# Reshaping a nanobody against an archaeal transcription factor

The target was the alpha subunit of transcription initiation factor IIE from Halostagnicola, or possibly one domain of it.

Target sequence: MSTASHDRAVPEQAFSGVSELESSKAKLVYLALLVTEEATTTELQRMLDLPKLTLLPILTSLVHQDLAQCTEDGYACQ

Starting nanobody: QVQLQESGGGLVQAGGSLRLSCAASGNIDSVLFWGWYRQAPGKEREFVAAIDDDGSTNYADSVKGRFTISRDNAKNTVYLQMNSLKPEDTAVYYCASLDFLYWGQGTQVTVSS

Here is the predicted structure of the unmutated complex.
């Protein structure tokens, strides 16, 4: 088994079906969550070198799209 | 728990202006990061603007120079001043508490040509 907590591979259809260019940072954030399985906002800031004013709106959008979920301490890939 | 309520939407002609407001109730000291989003029919909800507790801002490229986000901490309220409106700005606008992922109910903005 390649992943412990997530059956879904990269959600290429979700990103390619919407737009190929508008979500470059959103793809990076989502991929970071796939790799870490769960990360705090601070961990994501450090990994991706993004300020909170850029990162938080992306995370909020990913949660709204059911690509991520809010956890007690951070965010997880859904 | 924070509850968010938007106001200020409506019908406006292209080139016009509107000011949206969103007030939080509950613990008024808890909203550190505000956001505005919008959703046009048949499209995904998209980011518009964000503001932090010290007044720093971030805007979507499509609205830079036309929209201004601001806040009034005494009223626990966030605003979106929308100038030079275009038909492409037609959408339901949502405020959000980015820390807690609460959304308002949305307010319709319709820009006619």
């Amino acid at each position: 088994m390649s992943t412990a907590s997530h059956d879904r591979a990269v959600p290429e259809q979700a990103f390619s079906g919407v737009s190929e260019l508008e979500s470059s940072k959103a793809k990076l954030v989502y991929l970071a969550l796939l790799v870490t399985e769960e990360a705090t906002t601070t961990e994501l800031q450090r990994m991706l070198d993004l300020p909170k004013l850029t990162l938080l709106p992306i995370l909020t959008s990913l949660v709204h799209q059911d690509l991520a979920q809010c956890t007690e301490d951070g965010y997880a890939c859904q | 728990q924070v509850q968010l309520q938007e106001s200020g939407g409506g019908l406006v002609q292209a080139g016009g202006s509107l000011r949206l407001s969103c007030a939080a109730s509950g613990n008024i000291d808890s909203v550190l990061f505000w956001g505005w989003y919008r959703q046009a029919p048949g499209k995904e909800r998209e980011f518009v603007a964000a503001i932090d507790d010290d007044g720093s801002t971030n805007y979507a490229d499509s609205v830079k120079g036309r929209f201004t986000i601001s806040r009034d901490n005494a009223k626990n309220t966030v605003y979106l001043q929308m100038n030079s409106l275009k038909p492409e700005d037609t959408a339901v606008y949502y405020c959000a508490s980015l820390d807690f992922l609460y959304w308002g109910q949305g307010t319709q903005v319709t820009v006619s040509s």

Residues are numbered sequentially along each chain, not by an antibody scheme. Every structure and binding outcome here is a computer prediction rather than a measurement.

The site centered on a helical stretch of the target, from K52 to Q65. At one end, the binder's F33 in CDR1 lay against target K52 and L56, while N58 in CDR2 held target L53. From CDR3, L98 covered target L56, P57 and T60, and L101 reached from target T60 to C70 on a nearby strand. The framework took part too, with Y37, R45, F47 and W103 lining target P57, T60 and H64.

Each mutant was built on, and compared with, the best design so far, called the working design.

## The loops around the site

The first mutant, I28->T/W34->Y, changed two CDR1 residues that had no steady contact with the target. It was expected to hurt binding badly, and the starting design stayed. The mutant could not be placed on the target with confidence. Lost contacts cannot explain that, though either swap may have altered how the loop was supported.

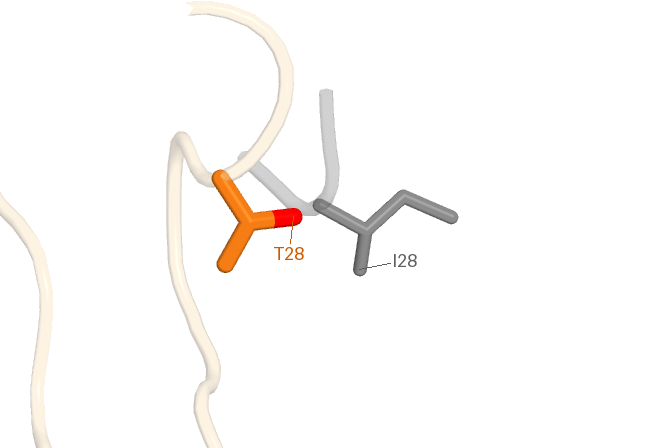
The binder's I28->T overlaid on the starting pose, with the old side chain gray and the new one orange; target residues, blue in these close-ups, are too distant to appear. Only one of the repeated predictions is pictured each time, with dashes for its possible hydrogen bonds; the text goes by what most predictions agree on, which may be fewer bonds.

In S56->D/D99->T, the CDR2 serine had only grazed target L53, and the CDR3 aspartate had no lasting partner on the target. This pair was also expected to do serious harm and was dropped. No reliable binding pose emerged. A new charge beside a leucine or a change in the shape of CDR3 could have been responsible.

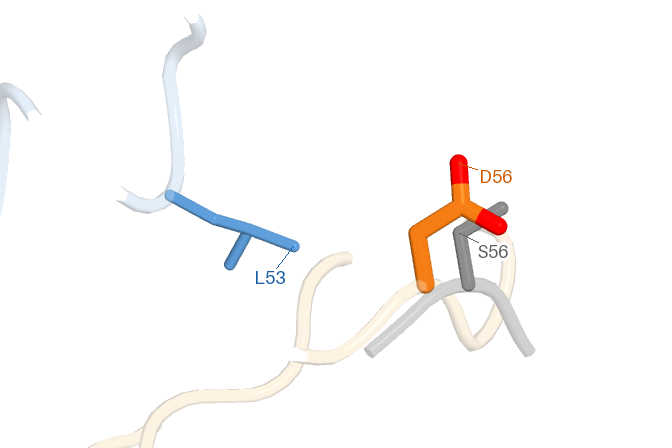
The binder's S56->D beside target L53.

W34->Y/F100->R replaced an aromatic residue in CDR1 and another in CDR3, neither in steady contact with the target. The pair was expected to help, and both swaps entered the working design. Neither new side chain made a steady contact in this model, so the contacts left the gain unexplained. Because Y34 was acceptable here, I28->T became the likelier culprit in the first mutant.

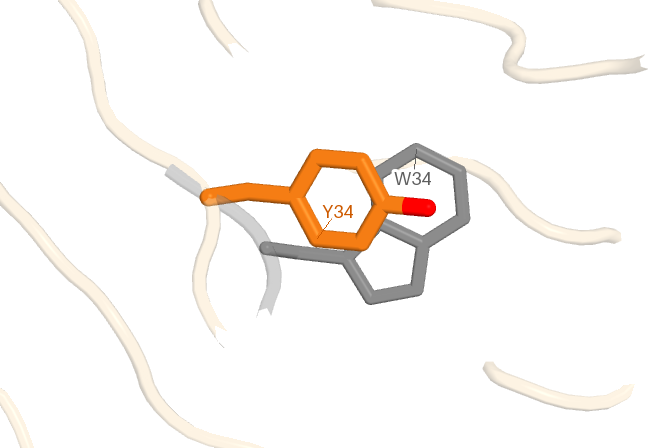
The binder's W34->Y, with no target residue near enough to draw.

## Along the target helix

F33->L/L101->Y shrank the CDR1 residue lying on target K52, L53 and L56, and enlarged the CDR3 residue lying on target T60 and V63. Together they were expected to hurt a great deal, and neither was kept.

L33 touched the same partners as before, while Y101 added target C70 and a hydrogen bond to the backbone of target H64. The binder's D52 and D53 also reached target K52, the latter through a salt bridge, although its L98 lost target L56. Extra contacts evidently did not mean a better fit. Leucine may have covered the helix less fully than a flat ring, or tyrosine may have displaced CDR3.

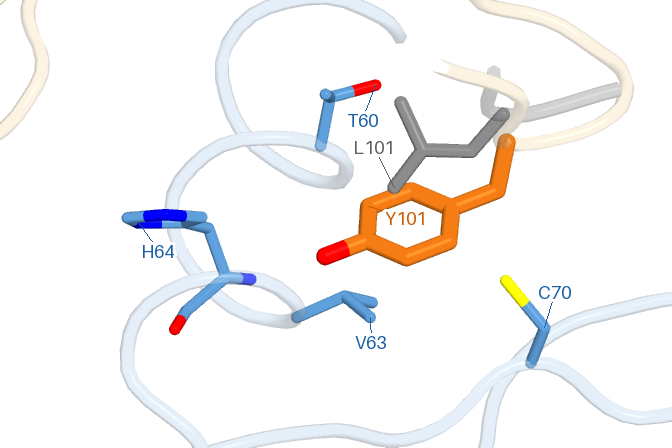
The binder's L101->Y with target T60, V63, H64 and C70.

Next came N58->A/L98->M. The binder's N58 had rested on target L53 and hydrogen-bonded to its backbone, while L98 sat over target L56, P57 and T60. Predicted binding suffered heavily, so the working design stood. The mutant had no dependable pose. Alanine cannot make a side-chain hydrogen bond, and methionine is more flexible than leucine, so either swap could have loosened an anchor.

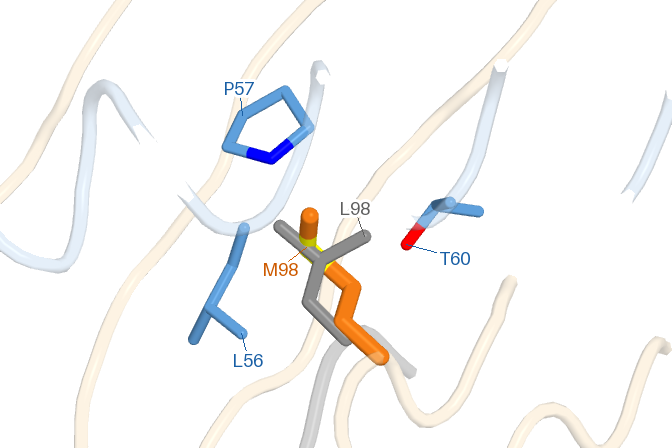
The binder's L98->M against target L56, P57 and T60.

D52->V/L98->F put a ring at that same CDR3 position and replaced a CDR2 aspartate that leaned on target L53. This mutant was expected to hurt severely as well and was set aside. Its placement was uncertain, even though it offered hydrophobic side chains to a largely hydrophobic patch. The ring may have been too bulky, or the aspartate may have been shaping the CDR2 turn.

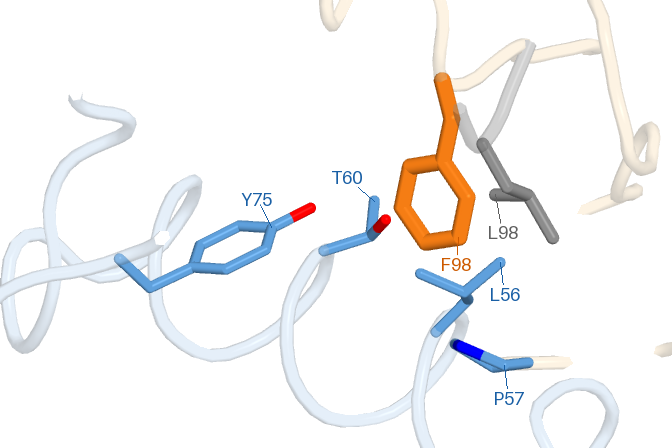
The binder's L98->F overlaid on the working design's pose, near target L56, P57, T60 and Y75.

## Around target K52 and L53

The CDR2 residues changed in I51->L/T57->Q had each only brushed target L53. The swaps were expected to hurt considerably and were discarded. No convincing complex was modelled. Such faint contacts hardly account for the loss, which may instead have come from a change in the loop's own packing.

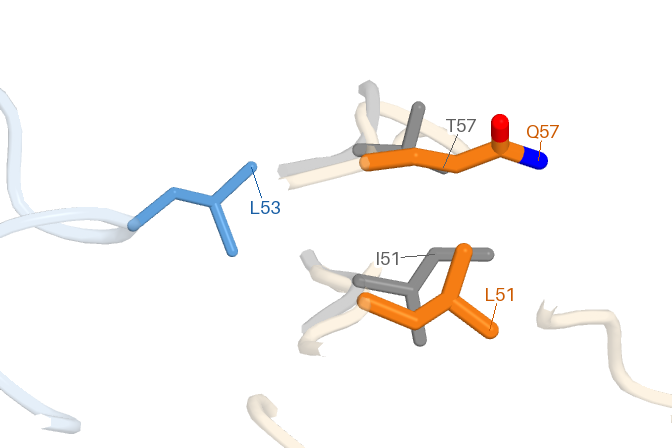
The binder's I51->L/T57->Q around target L53.

F33->Y added a hydroxyl to the CDR1 ring that covered target K52, L53 and L56. This single swap was expected to help greatly, and it joined Y34 and R100 in the working design. Tyrosine lay against the same three residues, with no new hydrogen bond to explain the gain. Plausibly, the ring preserved the packing on the leucines while its polar tip better suited the edge of the patch near the lysine.

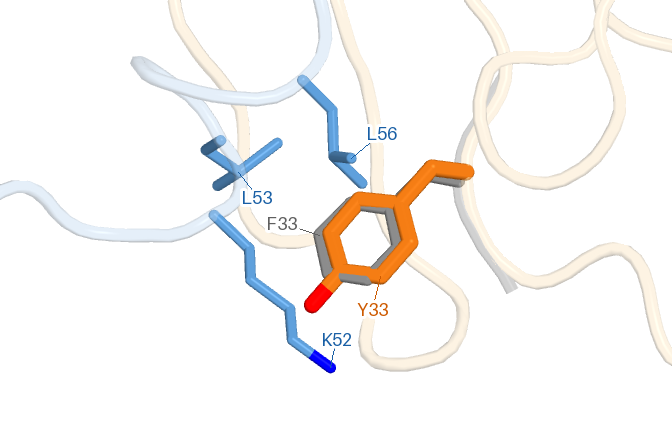
The binder's F33->Y against target K52, L53 and L56.

Y33->V/L98->N exchanged that ring for a short branched side chain, and put an amide in place of the leucine over target L56, P57 and T60. The combination was expected to hurt sharply and went no further. It yielded no trustworthy pose, probably because both swaps withdrew nonpolar surface from neighboring parts of the helix.

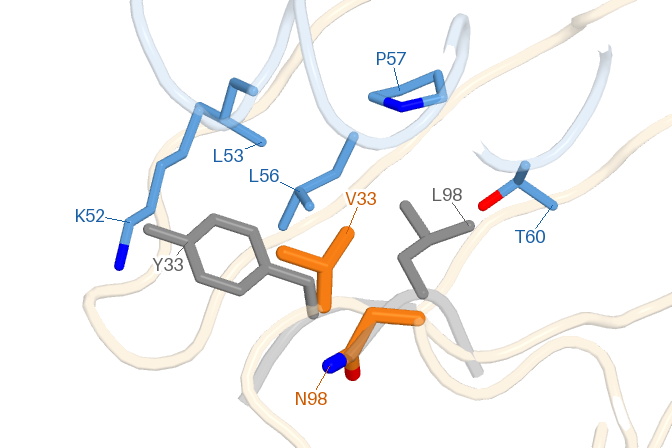
The binder's Y33->V/L98->N overlaid on the working design's pose, with target K52, L53, L56, P57 and T60.

## Between helix and strand

In A50->Y/L101->S, the small CDR2 alanine had just reached target L53 and P57, while the CDR3 leucine spanned target T60, V63 and C70. Heavy damage to binding was expected, and the working design was unchanged. The mutant found no clear position on the target. Tyrosine may have crowded the helix, and serine may have been too small and polar for the patch that leucine had covered.

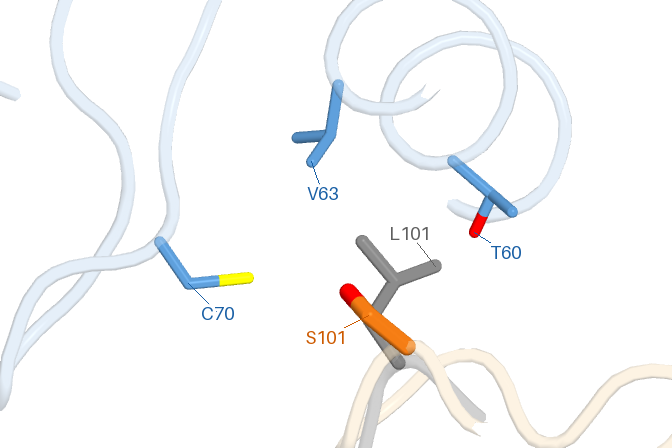
The binder's L101->S overlaid on the working design's pose, facing target T60, V63 and C70.

L32->K/L101->P replaced the same CDR3 leucine, along with a CDR1 leucine that had no steady target contact. These swaps were expected to help, and both were carried forward.

P101 kept target T60, V63 and C70, while K32 remained without a steady partner. In the framework, D61 gained a hydrogen bond to target S19 and a backbone hydrogen bond to target E22, although this brought two negative charges close together. Proline may have stiffened CDR3 while preserving a nonpolar contact, and lysine may have suited an exposed position. Neither was tried alone, so the credit belongs to the pair.

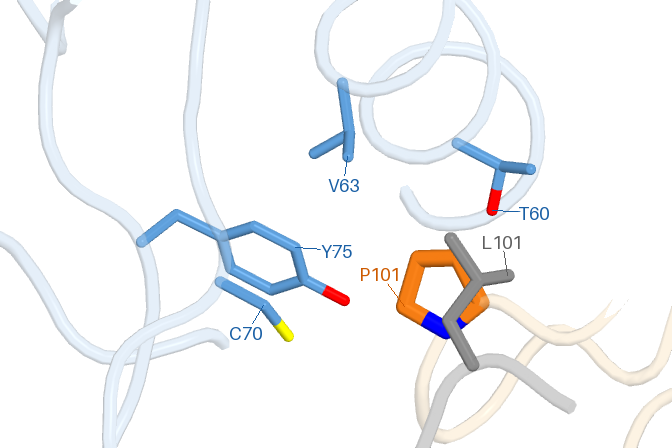
The binder's L101->P among target T60, V63, C70 and Y75.

## The CDR2 edge

S56->D/T57->I altered two residues that only skimmed target L53. It was expected to make little difference and was not adopted. The new side chains skimmed that leucine just as lightly, suggesting a tolerant rim. The result also cast suspicion on D99->T in the earlier mutant containing D56, though the working design had changed since then.

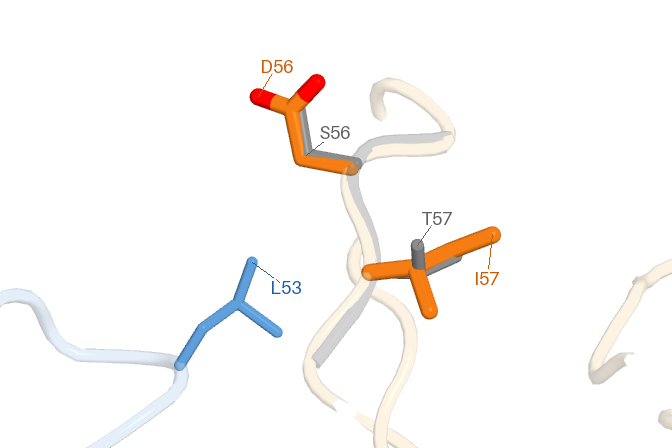
The binder's S56->D/T57->I next to target L53.

N58->R lengthened the side chain that lay on target L53 and hydrogen-bonded to its backbone. The swap was expected neither to help nor to hurt, so N58 stayed. Arginine kept both interactions and also reached target T54. Elsewhere, the binder's P101 picked up target Y75, while its D61 lost the bonds to target S19 and E22. Gains and losses may have cancelled, with either side chain able to donate the hydrogen bond to the helix.

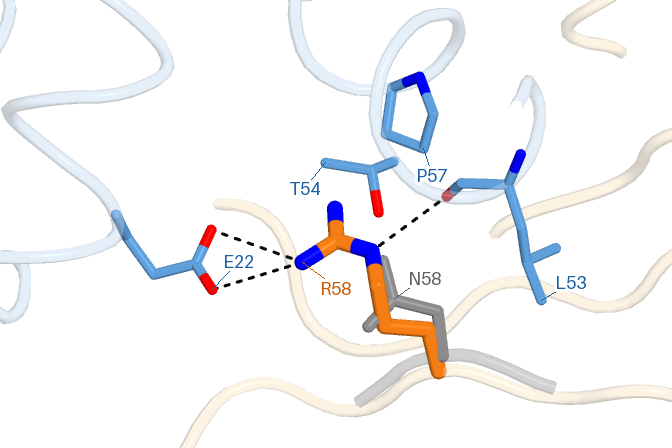
The binder's N58->R with target E22, L53, T54 and P57.

## The middle of the helix and its flanks

L98->E/R100->V changed two CDR3 residues. In the working design, L98 now rested on target P57 and T60, and R100 had settled against target C70 with a hydrogen bond to the backbone of target T71. The mutant was expected to hurt badly and was rejected. No pose could be assigned with confidence. Burying a carboxylate on the helix would probably be costly, and valine lacks arginine's reach and hydrogen-bonding groups.

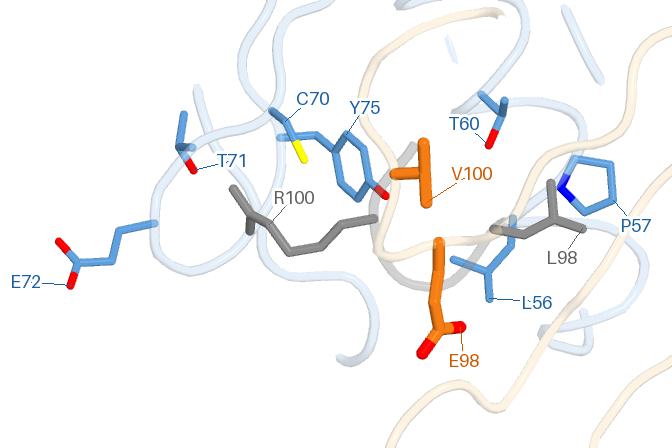
The binder's L98->E/R100->V overlaid on the working design's pose, with target residues including P57, T60, C70 and T71.

Y33->F/A50->L removed the hydroxyl from the ring on target K52, L53 and L56, and enlarged the alanine that just reached target L53 and P57. Predicted binding fell steeply, and neither swap was retained.

F33 kept the ring's partners and L50 pressed against target L53 and P57, but the binder shifted. Its L98 regained target L56, its Y37 stopped packing against target P57, and its D61 lost both hydrogen bonds. The larger residue at position 50 may have nudged the framework aside, and undoing the helpful tyrosine swap probably added to the cost.

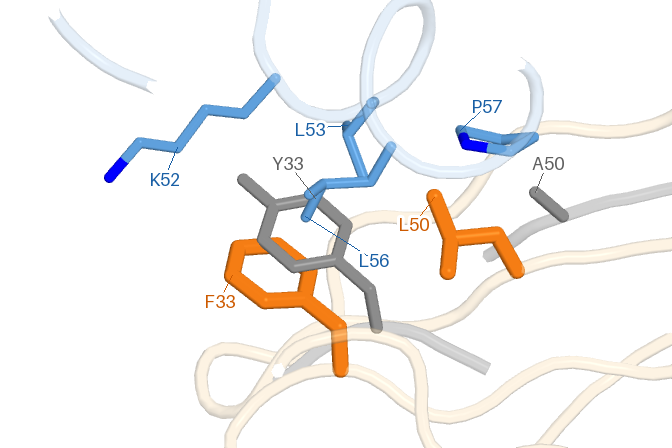
The binder's Y33->F/A50->L against target K52, L53, L56 and P57.

Y33->F/L98->S paired the same ring change with a serine in place of the leucine on target P57 and T60. It too was expected to hurt greatly and was left behind. The binding pose was unresolved. Beyond the loss of the ring's hydroxyl, a small polar residue likely left the middle of the helix poorly covered.

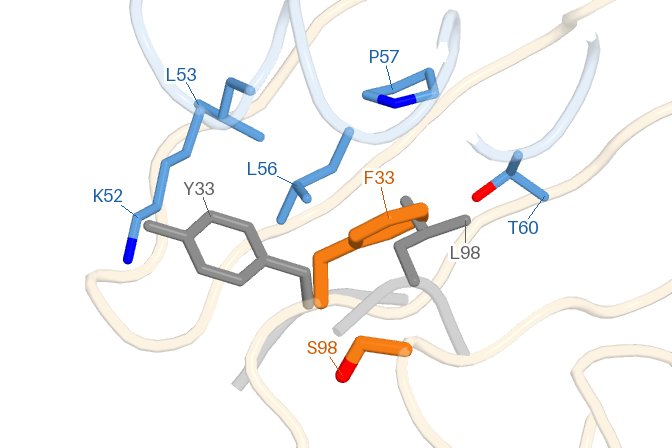
The binder's Y33->F/L98->S overlaid on the working design's pose, with target K52, L53, L56, P57 and T60.

In I51->L/D99->L, the CDR2 isoleucine had lightly touched target L53, and the CDR3 aspartate now grazed target L56 and Y75. The pair was expected to hurt, though less drastically, and was not kept.

L51 remained marginal, L99 made a backbone hydrogen bond to target Y75, and the binder's L98 recovered target L56. However, its Y33 lost target L53, and its D61 lost the bonds to target S19 and E22. The gains around CDR3 may have come at the expense of the fit elsewhere.

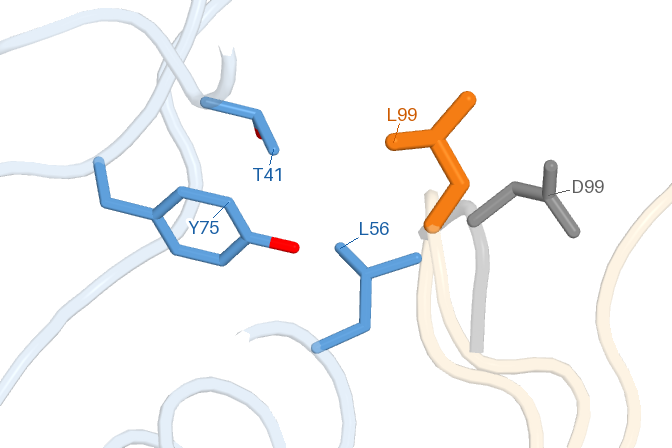
The binder's D99->L near target T41, L56 and Y75.

## The whole interface

The best design carried L32->K/F33->Y/W34->Y/F100->R/L101->P and was predicted to bind far better than the starting nanobody.

Final sequence: QVQLQESGGGLVQAGGSLRLSCAASGNIDSVKYYGWYRQAPGKEREFVAAIDDDGSTNYADSVKGRFTISRDNAKNTVYLQMNSLKPEDTAVYYCASLDRPYWGQGTQVTVSS

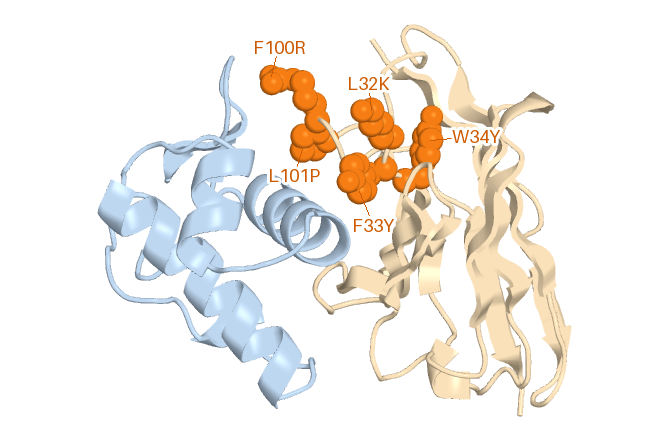
The final complex, with the target pale blue, the binder pale orange and the side chains that differ from the start as orange spheres.

The predictions favored a binder that covered the target helix with closely fitting side chains. At binder position 33, that meant an aromatic ring over target K52, L53 and L56, preferably tyrosine, the only improvement traced to a single swap. Position 58 suited a hydrogen-bond donor for the backbone of target L53, either asparagine or arginine, with the binder's D52 resting on the same leucine. Position 98 favored leucine over target P57 and T60. Every replacement there fared far worse, although each came with a second swap.

Toward the strand, the favored design placed a compact, nonpolar proline at 101 against target T60, V63 and C70, and an arginine at 100 reaching target C70 and T71. Its framework supplied the rest: Y37 hydrogen-bonded to the backbone of target P57, F47 lay on that proline, R45 and W103 met target H64, and D61 reached target S19 and E22. These framework positions were never varied, so their preferences remain unknown.

The predictions argued against small or polar residues at binder position 98, loss of the ring at 33, bulk at 50, and serine or tyrosine at 101. They also suggested caution with the binder's I28, I51 and D99, despite their slight or absent contacts. All of these warnings rest on paired swaps. Overall, the predictions favored preserving the fit along the helix over simply adding contacts.